A lysine on one of the target's helices stood out at this site, meeting a salt bridge, hydrogen bonds and an aromatic ring from the starting nanobody. The target was a DUF4160 domain-containing protein from a Planctomycetaceae bacterium, possibly just one domain of it.

Target sequence: MTVRKEYRVNGTDNYVIDAVPQADGTYVVYPRLHPPDKHGRGGAHHHLMAGGHICVSAGREPRSAEQAVKIGRCWAEGWSEYNRTGRFPGS

Starting nanobody: QVQLVESGGGLVQSGDSLRLSCTASGRISSYSSLGWYRQAPGKRRELVADIYSGGFTDYADSVKGRFTISRDNTKDTVYLQMNSLKPEDTAVYYCNAFDLGRDRDYWGKGTQVTVSS

Modelled complex:
Amino acid sequence: MTVRKEYRVNGTDNYVIDAVPQADGTYVVYPRLHPPDKHGRGGAHHHLMAGGHICVSAGREPRSAEQAVKIGRCWAEGWSEYNRTGRFPGS
Amino acid sequence: QVQLVESGGGLVQSGDSLRLSCTASGRISSYSSLGWYRQAPGKRRELVADIYSGGFTDYADSVKGRFTISRDNTKDTVYLQMNSLKPEDTAVYYCNAFDLGRDRDYWGKGTQVTVSS
């Protein structure tokens, strides 16, 4: 069953993020609503792929709703920071 | 990569408090989230609490109001204050750091918490 979460980051940035179960027991995470990309830097810089889903490494797809929701929240906070600074947080 | 070392576990009675600490070998401010998970015998590892880079916290329903996650970036340490402990809280507690950019979780070796009636 798809799990939908809504977030407001920094009091200004609104998100709607779906964790969508797949037939193989994994989840794909879709930011259905998010602020526009202020920098236009592409998926390597902000982890949003052209298909509208959050990039994860092959073989590391989330296998629980809880992990998928965590990925979505981490992405939302990172996207807001990327828009503010030009850089997605992390190493 | 980062090493995470938990401390503060032990044997306590129902109603007691414990404070867990997790010290990192690297800068905890560089991770997307930090958290505590637990695993009881015969059960899957479950989320207890997360703290996100922006300061938002999330808790399992079973611990809300009793447990508090916090961090001190200057000491590279994450804490879990556990109040009003119940026998159901008995588990090995694991510290977690998550780096979304590298798509990696890092785990400590765990610390046992046992709550007797």

All structures and outcomes here were computed, with a model's judgment of each interface standing in for measurement. Numbering ran sequentially along each chain, without an antibody scheme.

That lysine, Lys70, was held by the binder's Tyr37, Asp50, Asn96 and Phe98. CDR2 lay against the target's Arg73, Cys74 and Glu77, while CDR3 reached Trp75, Phe88 and the loop carrying Arg60. Each trial made replacements in the parent sequence, the best design up to that point.

When tyrosine 52 to phenylalanine was introduced in CDR2, the predicted complex was about as tight as before. Either ring rested on the target's Arg73, Cys74 and Glu77, suggesting that the hydroxyl added little.

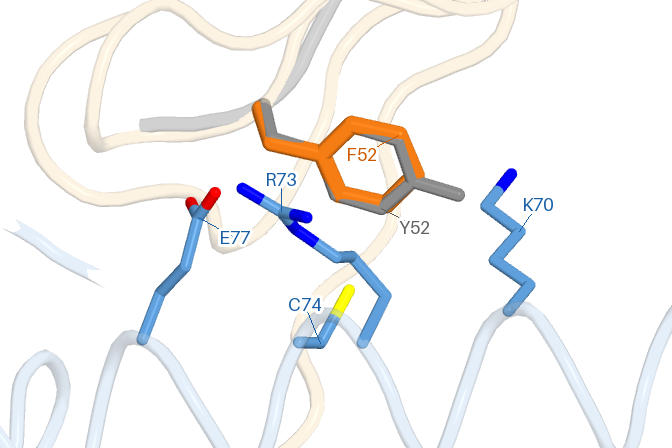
Tyrosine 52 to phenylalanine, with the old side chain gray, the new one orange, and the target's Lys70, Arg73, Cys74 and Glu77 blue. Here and below, any dashes link polar atoms that lie close in one sampled model; the text counts only contacts that most of the models share.

On the next prediction, serine 53 to alanine in CDR2 with aspartate 103 to tyrosine in CDR3 would make binding weaker. Ser53 had hydrogen-bonded to the target's Glu77, and Asp103 to its Ser57 and Arg60. The variant could not be placed reliably, and neither replacement could be blamed individually.

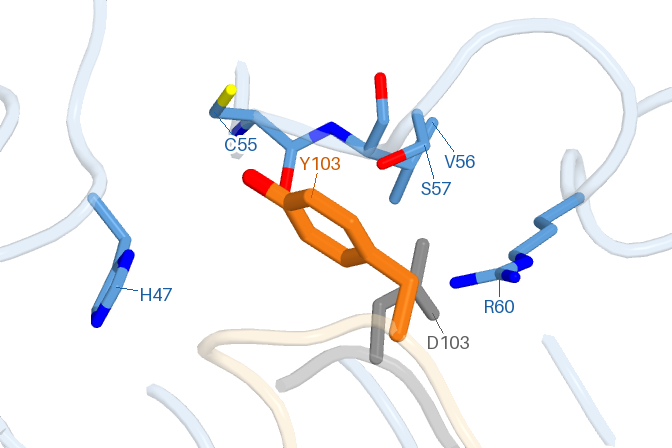
Aspartate 103 to tyrosine, with the target's Val56, Ser57 and Arg60.

The serine 33 to threonine variant, in CDR1, performed on par with the parent sequence in the model. Serine had only grazed the target's Lys70 and Cys74. Threonine's extra methyl group apparently fitted, as the residue now leaned on Lys70, but brought no clear benefit.

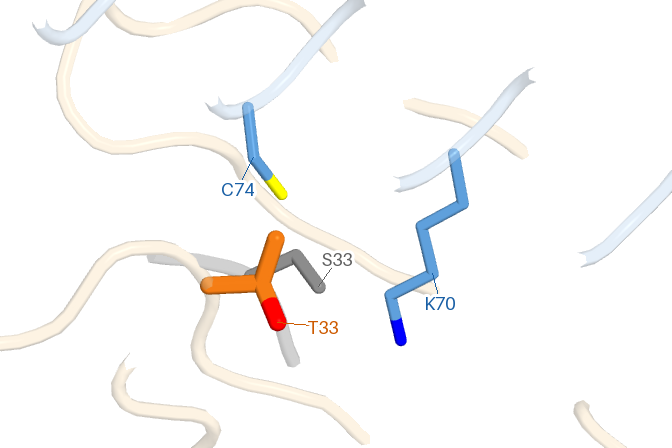
Serine 33 to threonine, with the target's Lys70 and Cys74.

The computed effect of serine 33 to tryptophan on binding was unfavorable. No dependable arrangement of the complex emerged. The space beside the target's Lys70 and Cys74 probably had room for threonine but not for an indole ring.

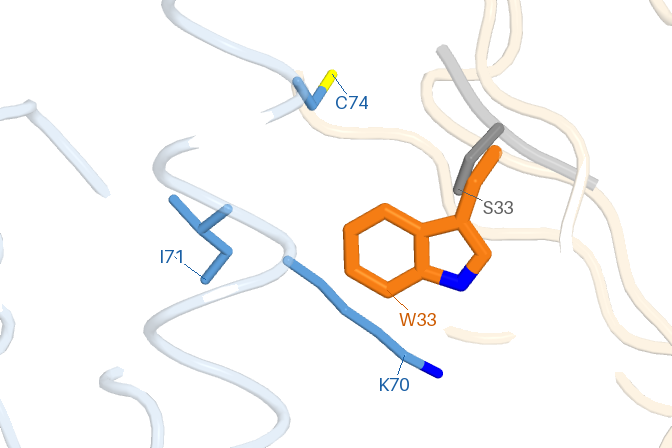
Serine 33 to tryptophan, with the target's Lys70, Ile71 and Cys74.

With phenylalanine 98 to leucine in CDR3, the modelled complex was essentially no different in strength. The ring had covered the target's Lys70, Ile71 and Cys74, whereas leucine only brushed Lys70 and Cys74. New contacts may have compensated, including a salt bridge from the binder's Asp105 to the target's Arg60.

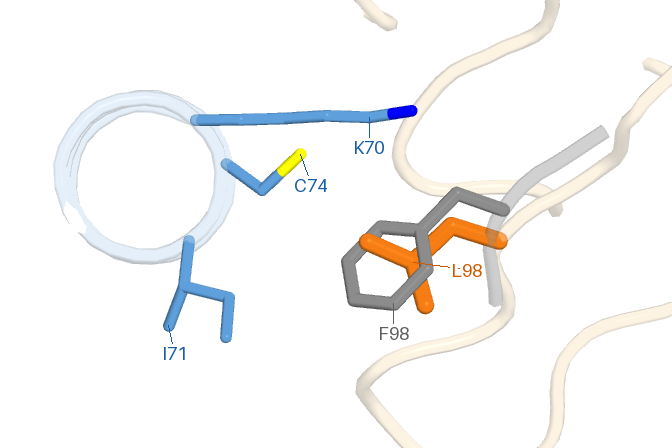
Phenylalanine 98 to leucine, with the target's Lys70, Ile71 and Cys74.

Phenylalanine 56 to glycine, in CDR2, was predicted to make binding far stronger. The ring's contact with the target's Arg73 disappeared, but the backbones of the binder's Gly55 and Gly56 gained hydrogen bonds to Glu77. Removing the bulk probably let the loop settle around that carboxylate. This variant became the parent sequence.

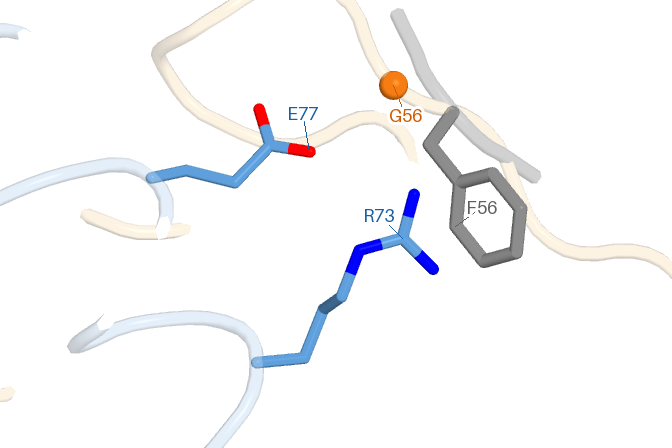
Phenylalanine 56 to glycine, with the target's Arg73 and Glu77.

The variant combining serine 32 to phenylalanine in CDR1 with tyrosine 52 to phenylalanine performed far worse than the parent sequence in the prediction. Both original residues had touched the target's Cys74, and the new complex was too uncertain to interpret. Since Phe52 alone had been tolerated earlier, crowding by Phe32 seemed the likelier cause, though it was not tested separately.

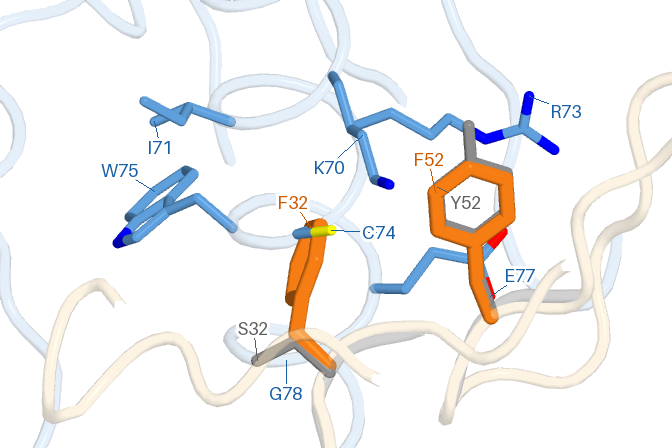
Serine 32 to phenylalanine and tyrosine 52 to phenylalanine, laid onto the earlier design's pose, with the target's Arg73, Cys74, Trp75 and Glu77.

For serine 53 to aspartate, the computed effect on binding was strongly unfavorable. Both side chains touched the target's Pro89, but the binder lost Gly54's backbone hydrogen bond to Glu77 and Asp50's salt bridge to Lys70. A negative charge near the target's Glu77 and Glu81 plausibly pushed CDR2 out of position.

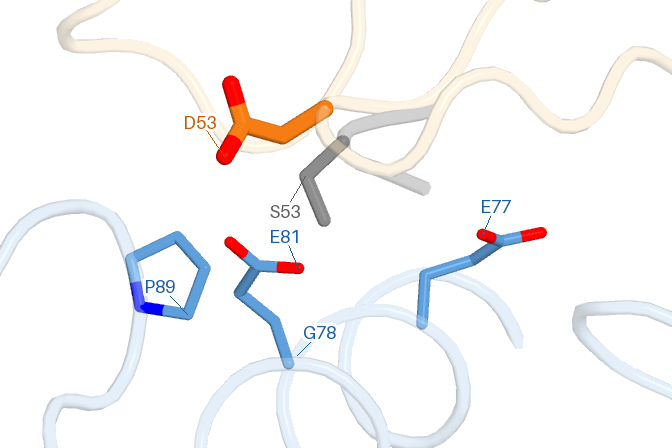
Serine 53 to aspartate, with the target's Glu77, Gly78, Glu81 and Pro89.

When arginine 104 to threonine was introduced in CDR3, predicted binding stayed about the same. A positive charge close to the target's Arg60 gave way to a hydrogen bond with it. That looked like better chemistry, so the contacts did not explain the outcome.

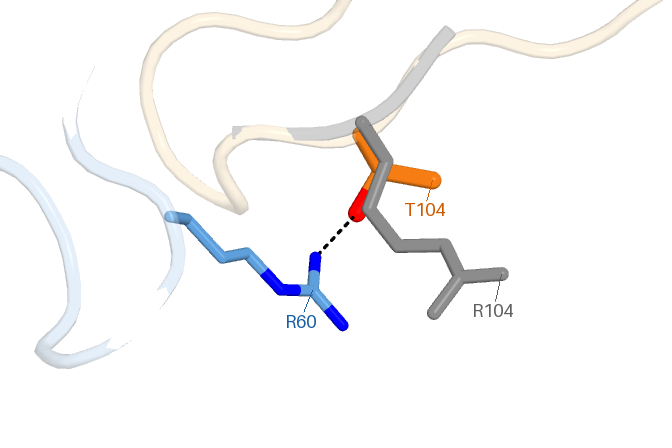
Arginine 104 to threonine, with the target's Arg60.

On this prediction, aspartate 103 to asparagine would make binding far stronger. Aspartate had engaged only the target's Arg60 in this parent sequence. Asparagine also packed against Val56 and Ile71 and hydrogen-bonded to Gln67 and the Arg60 backbone, while the binder's Gly101 paired with the Ser57 backbone. A neutral amide, able to donate hydrogen bonds, probably suited this partly nonpolar niche better than a carboxylate. Although Asp50's salt bridge to the target's Lys70 was lost, the variant became the parent sequence.

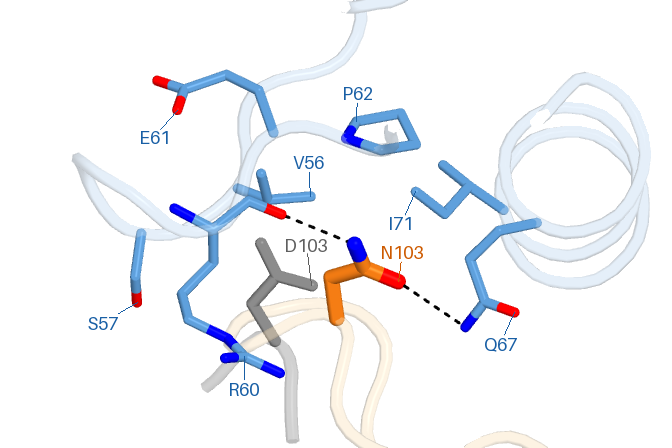
Aspartate 103 to asparagine, with the target's Val56, Arg60, Gln67 and Ile71.

The variant with tyrosine 52 to phenylalanine and glycine 101 to phenylalanine performed on par with the parent sequence in the model. Position 52 kept its contacts. In CDR3, Phe101 retained the backbone pairing with the target's Ser57 and reached His47, but the binder's Leu100 left His47 and picked up Ile71, so packing was perhaps merely redistributed.

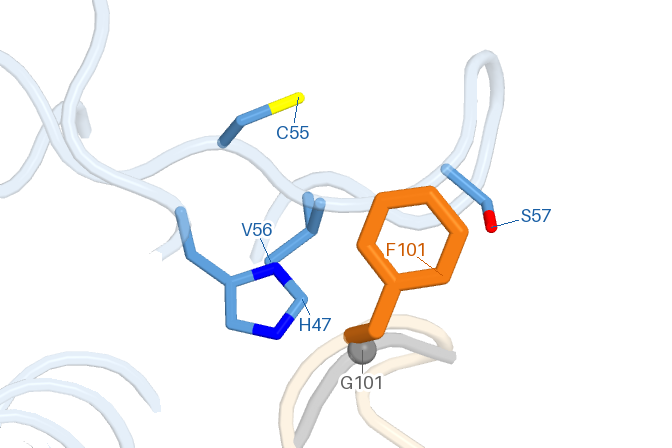
Glycine 101 to phenylalanine, with the target's His47, Val56 and Ser57.

Tyrosine 52 to phenylalanine alone had no appreciable computed effect on this parent sequence either. The ring again lay across the target's Arg73, Cys74 and Glu77, with no need for the hydroxyl apparent.

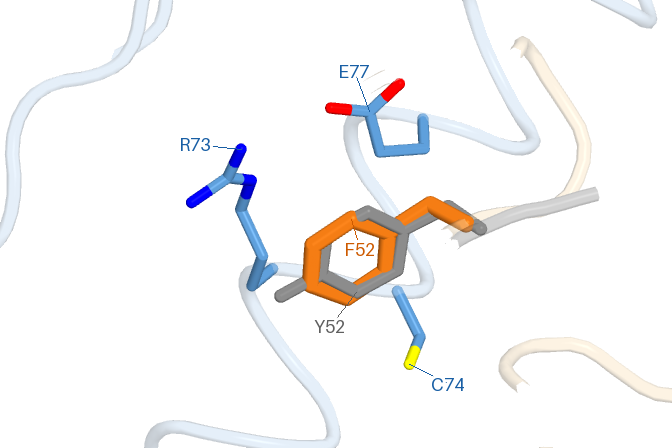
Tyrosine 52 to phenylalanine, with the target's Arg73, Cys74 and Glu77.

When glycine 54 to alanine in CDR2 and leucine 100 to methionine in CDR3 were introduced together, the predicted complex was tighter. Gly54 had made a backbone hydrogen bond to the target's Glu81. Ala54 bonded to Glu77 instead and packed against both glutamates, while the binder's Gly55 and Gly56 regained their bonds to Glu77. Flexible Met100 kept leucine's contacts with the target's His47, Cys74, Trp75 and Phe88 and added Ile71. Either replacement could have supplied the gain, and both were carried into the new parent sequence.

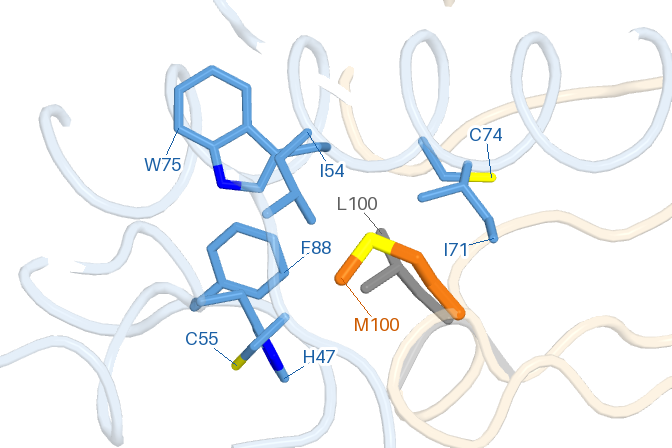
Leucine 100 to methionine, with the target's His47, Ile71, Cys74, Trp75 and Phe88.

Aspartate 105 to arginine, in CDR3, was predicted to leave binding about the same. A salt bridge with the target's Lys70 became a meeting of like charges, and Lys70 traded a hydrogen bond from the binder's Tyr37 for one from Ser33. The contacts left it unclear why the charge reversal cost nothing evident.

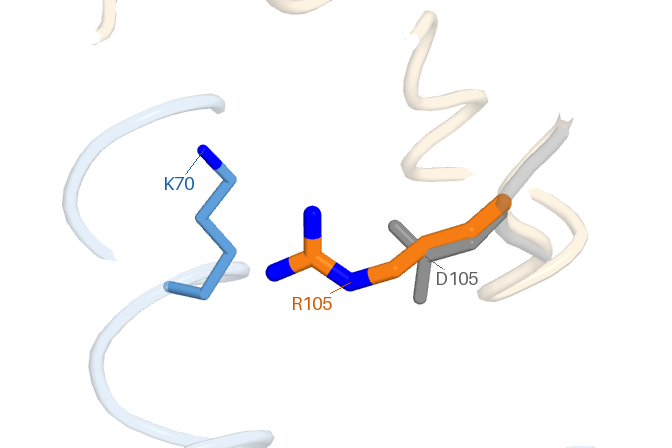
Aspartate 105 to arginine, with the target's Lys70.

The variant pairing serine 32 to arginine with aspartate 50 to glutamate in CDR2 performed far worse than the parent sequence in the prediction. Glu50 kept the salt bridge to the target's Lys70, and Arg32 extended beyond Cys74 to Phe88 and Pro89. However, CDR2 lost hydrogen bonds to the target's Gly78 and Glu77, along with its packing against Glu81. Either longer side chain might have displaced that loop.

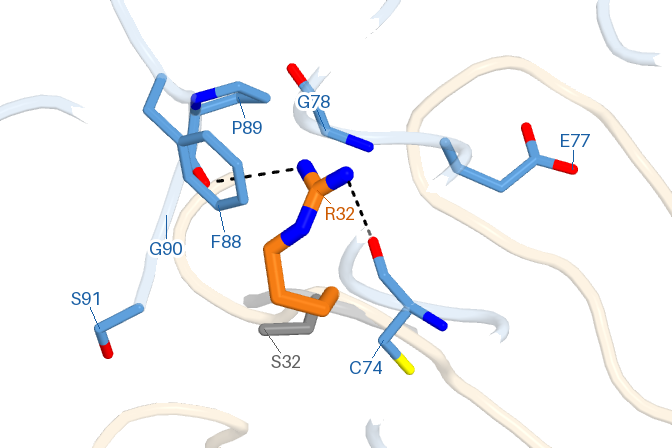
Serine 32 to arginine, with the target's Cys74, Phe88 and Pro89.

The computed effect of glycine 56 to aspartate on binding was roughly null. Aspartate gave up the backbone bond to the target's Glu77 and sat near its like charge, but hydrogen-bonded to the Asn10 backbone, perhaps offsetting the cost. The earlier gain at this position therefore seemed to come from shedding the ring more than from glycine itself.

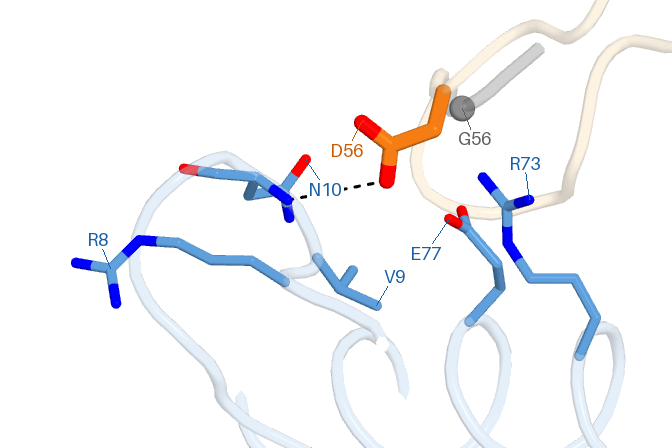
Glycine 56 to aspartate, with the target's Asn10, Arg73 and Glu77.

The best design carried glycine 54 to alanine, phenylalanine 56 to glycine, leucine 100 to methionine and aspartate 103 to asparagine. It was predicted to bind far better than the start, with a confidently modelled interface.

Final nanobody: QVQLVESGGGLVQSGDSLRLSCTASGRISSYSSLGWYRQAPGKRRELVADIYSAGGTDYADSVKGRFTISRDNTKDTVYLQMNSLKPEDTAVYYCNAFDMGRNRDYWGKGTQVTVSS

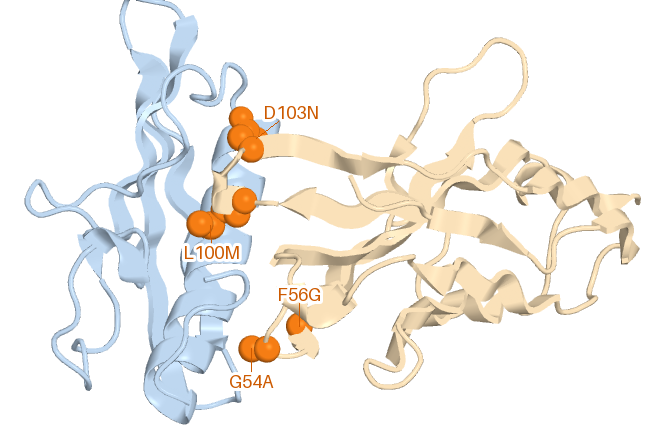
The whole final complex, with the target pale blue, the binder pale orange and the side chains that differ from the start as orange spheres.

Overall, the predictions favored a compact CDR2, with small residues at binder positions 54 to 56 presenting their backbone to the target's Glu77, and an aromatic ring at 52 over Arg73 and Cys74. In CDR3 they favored a neutral amide at 103 beside the target's Arg60 and Ile71, and a hydrophobic side chain at 100 against Cys74, Trp75 and Phe88. The target's Lys70 was met by Tyr37, Asp50, Phe98 and Asp105, although the last two tolerated replacement, as did position 104. The predictions argued against phenylalanine at 56, tryptophan at 33, aspartate at 53 and, on evidence from paired replacements only, a large side chain at 32.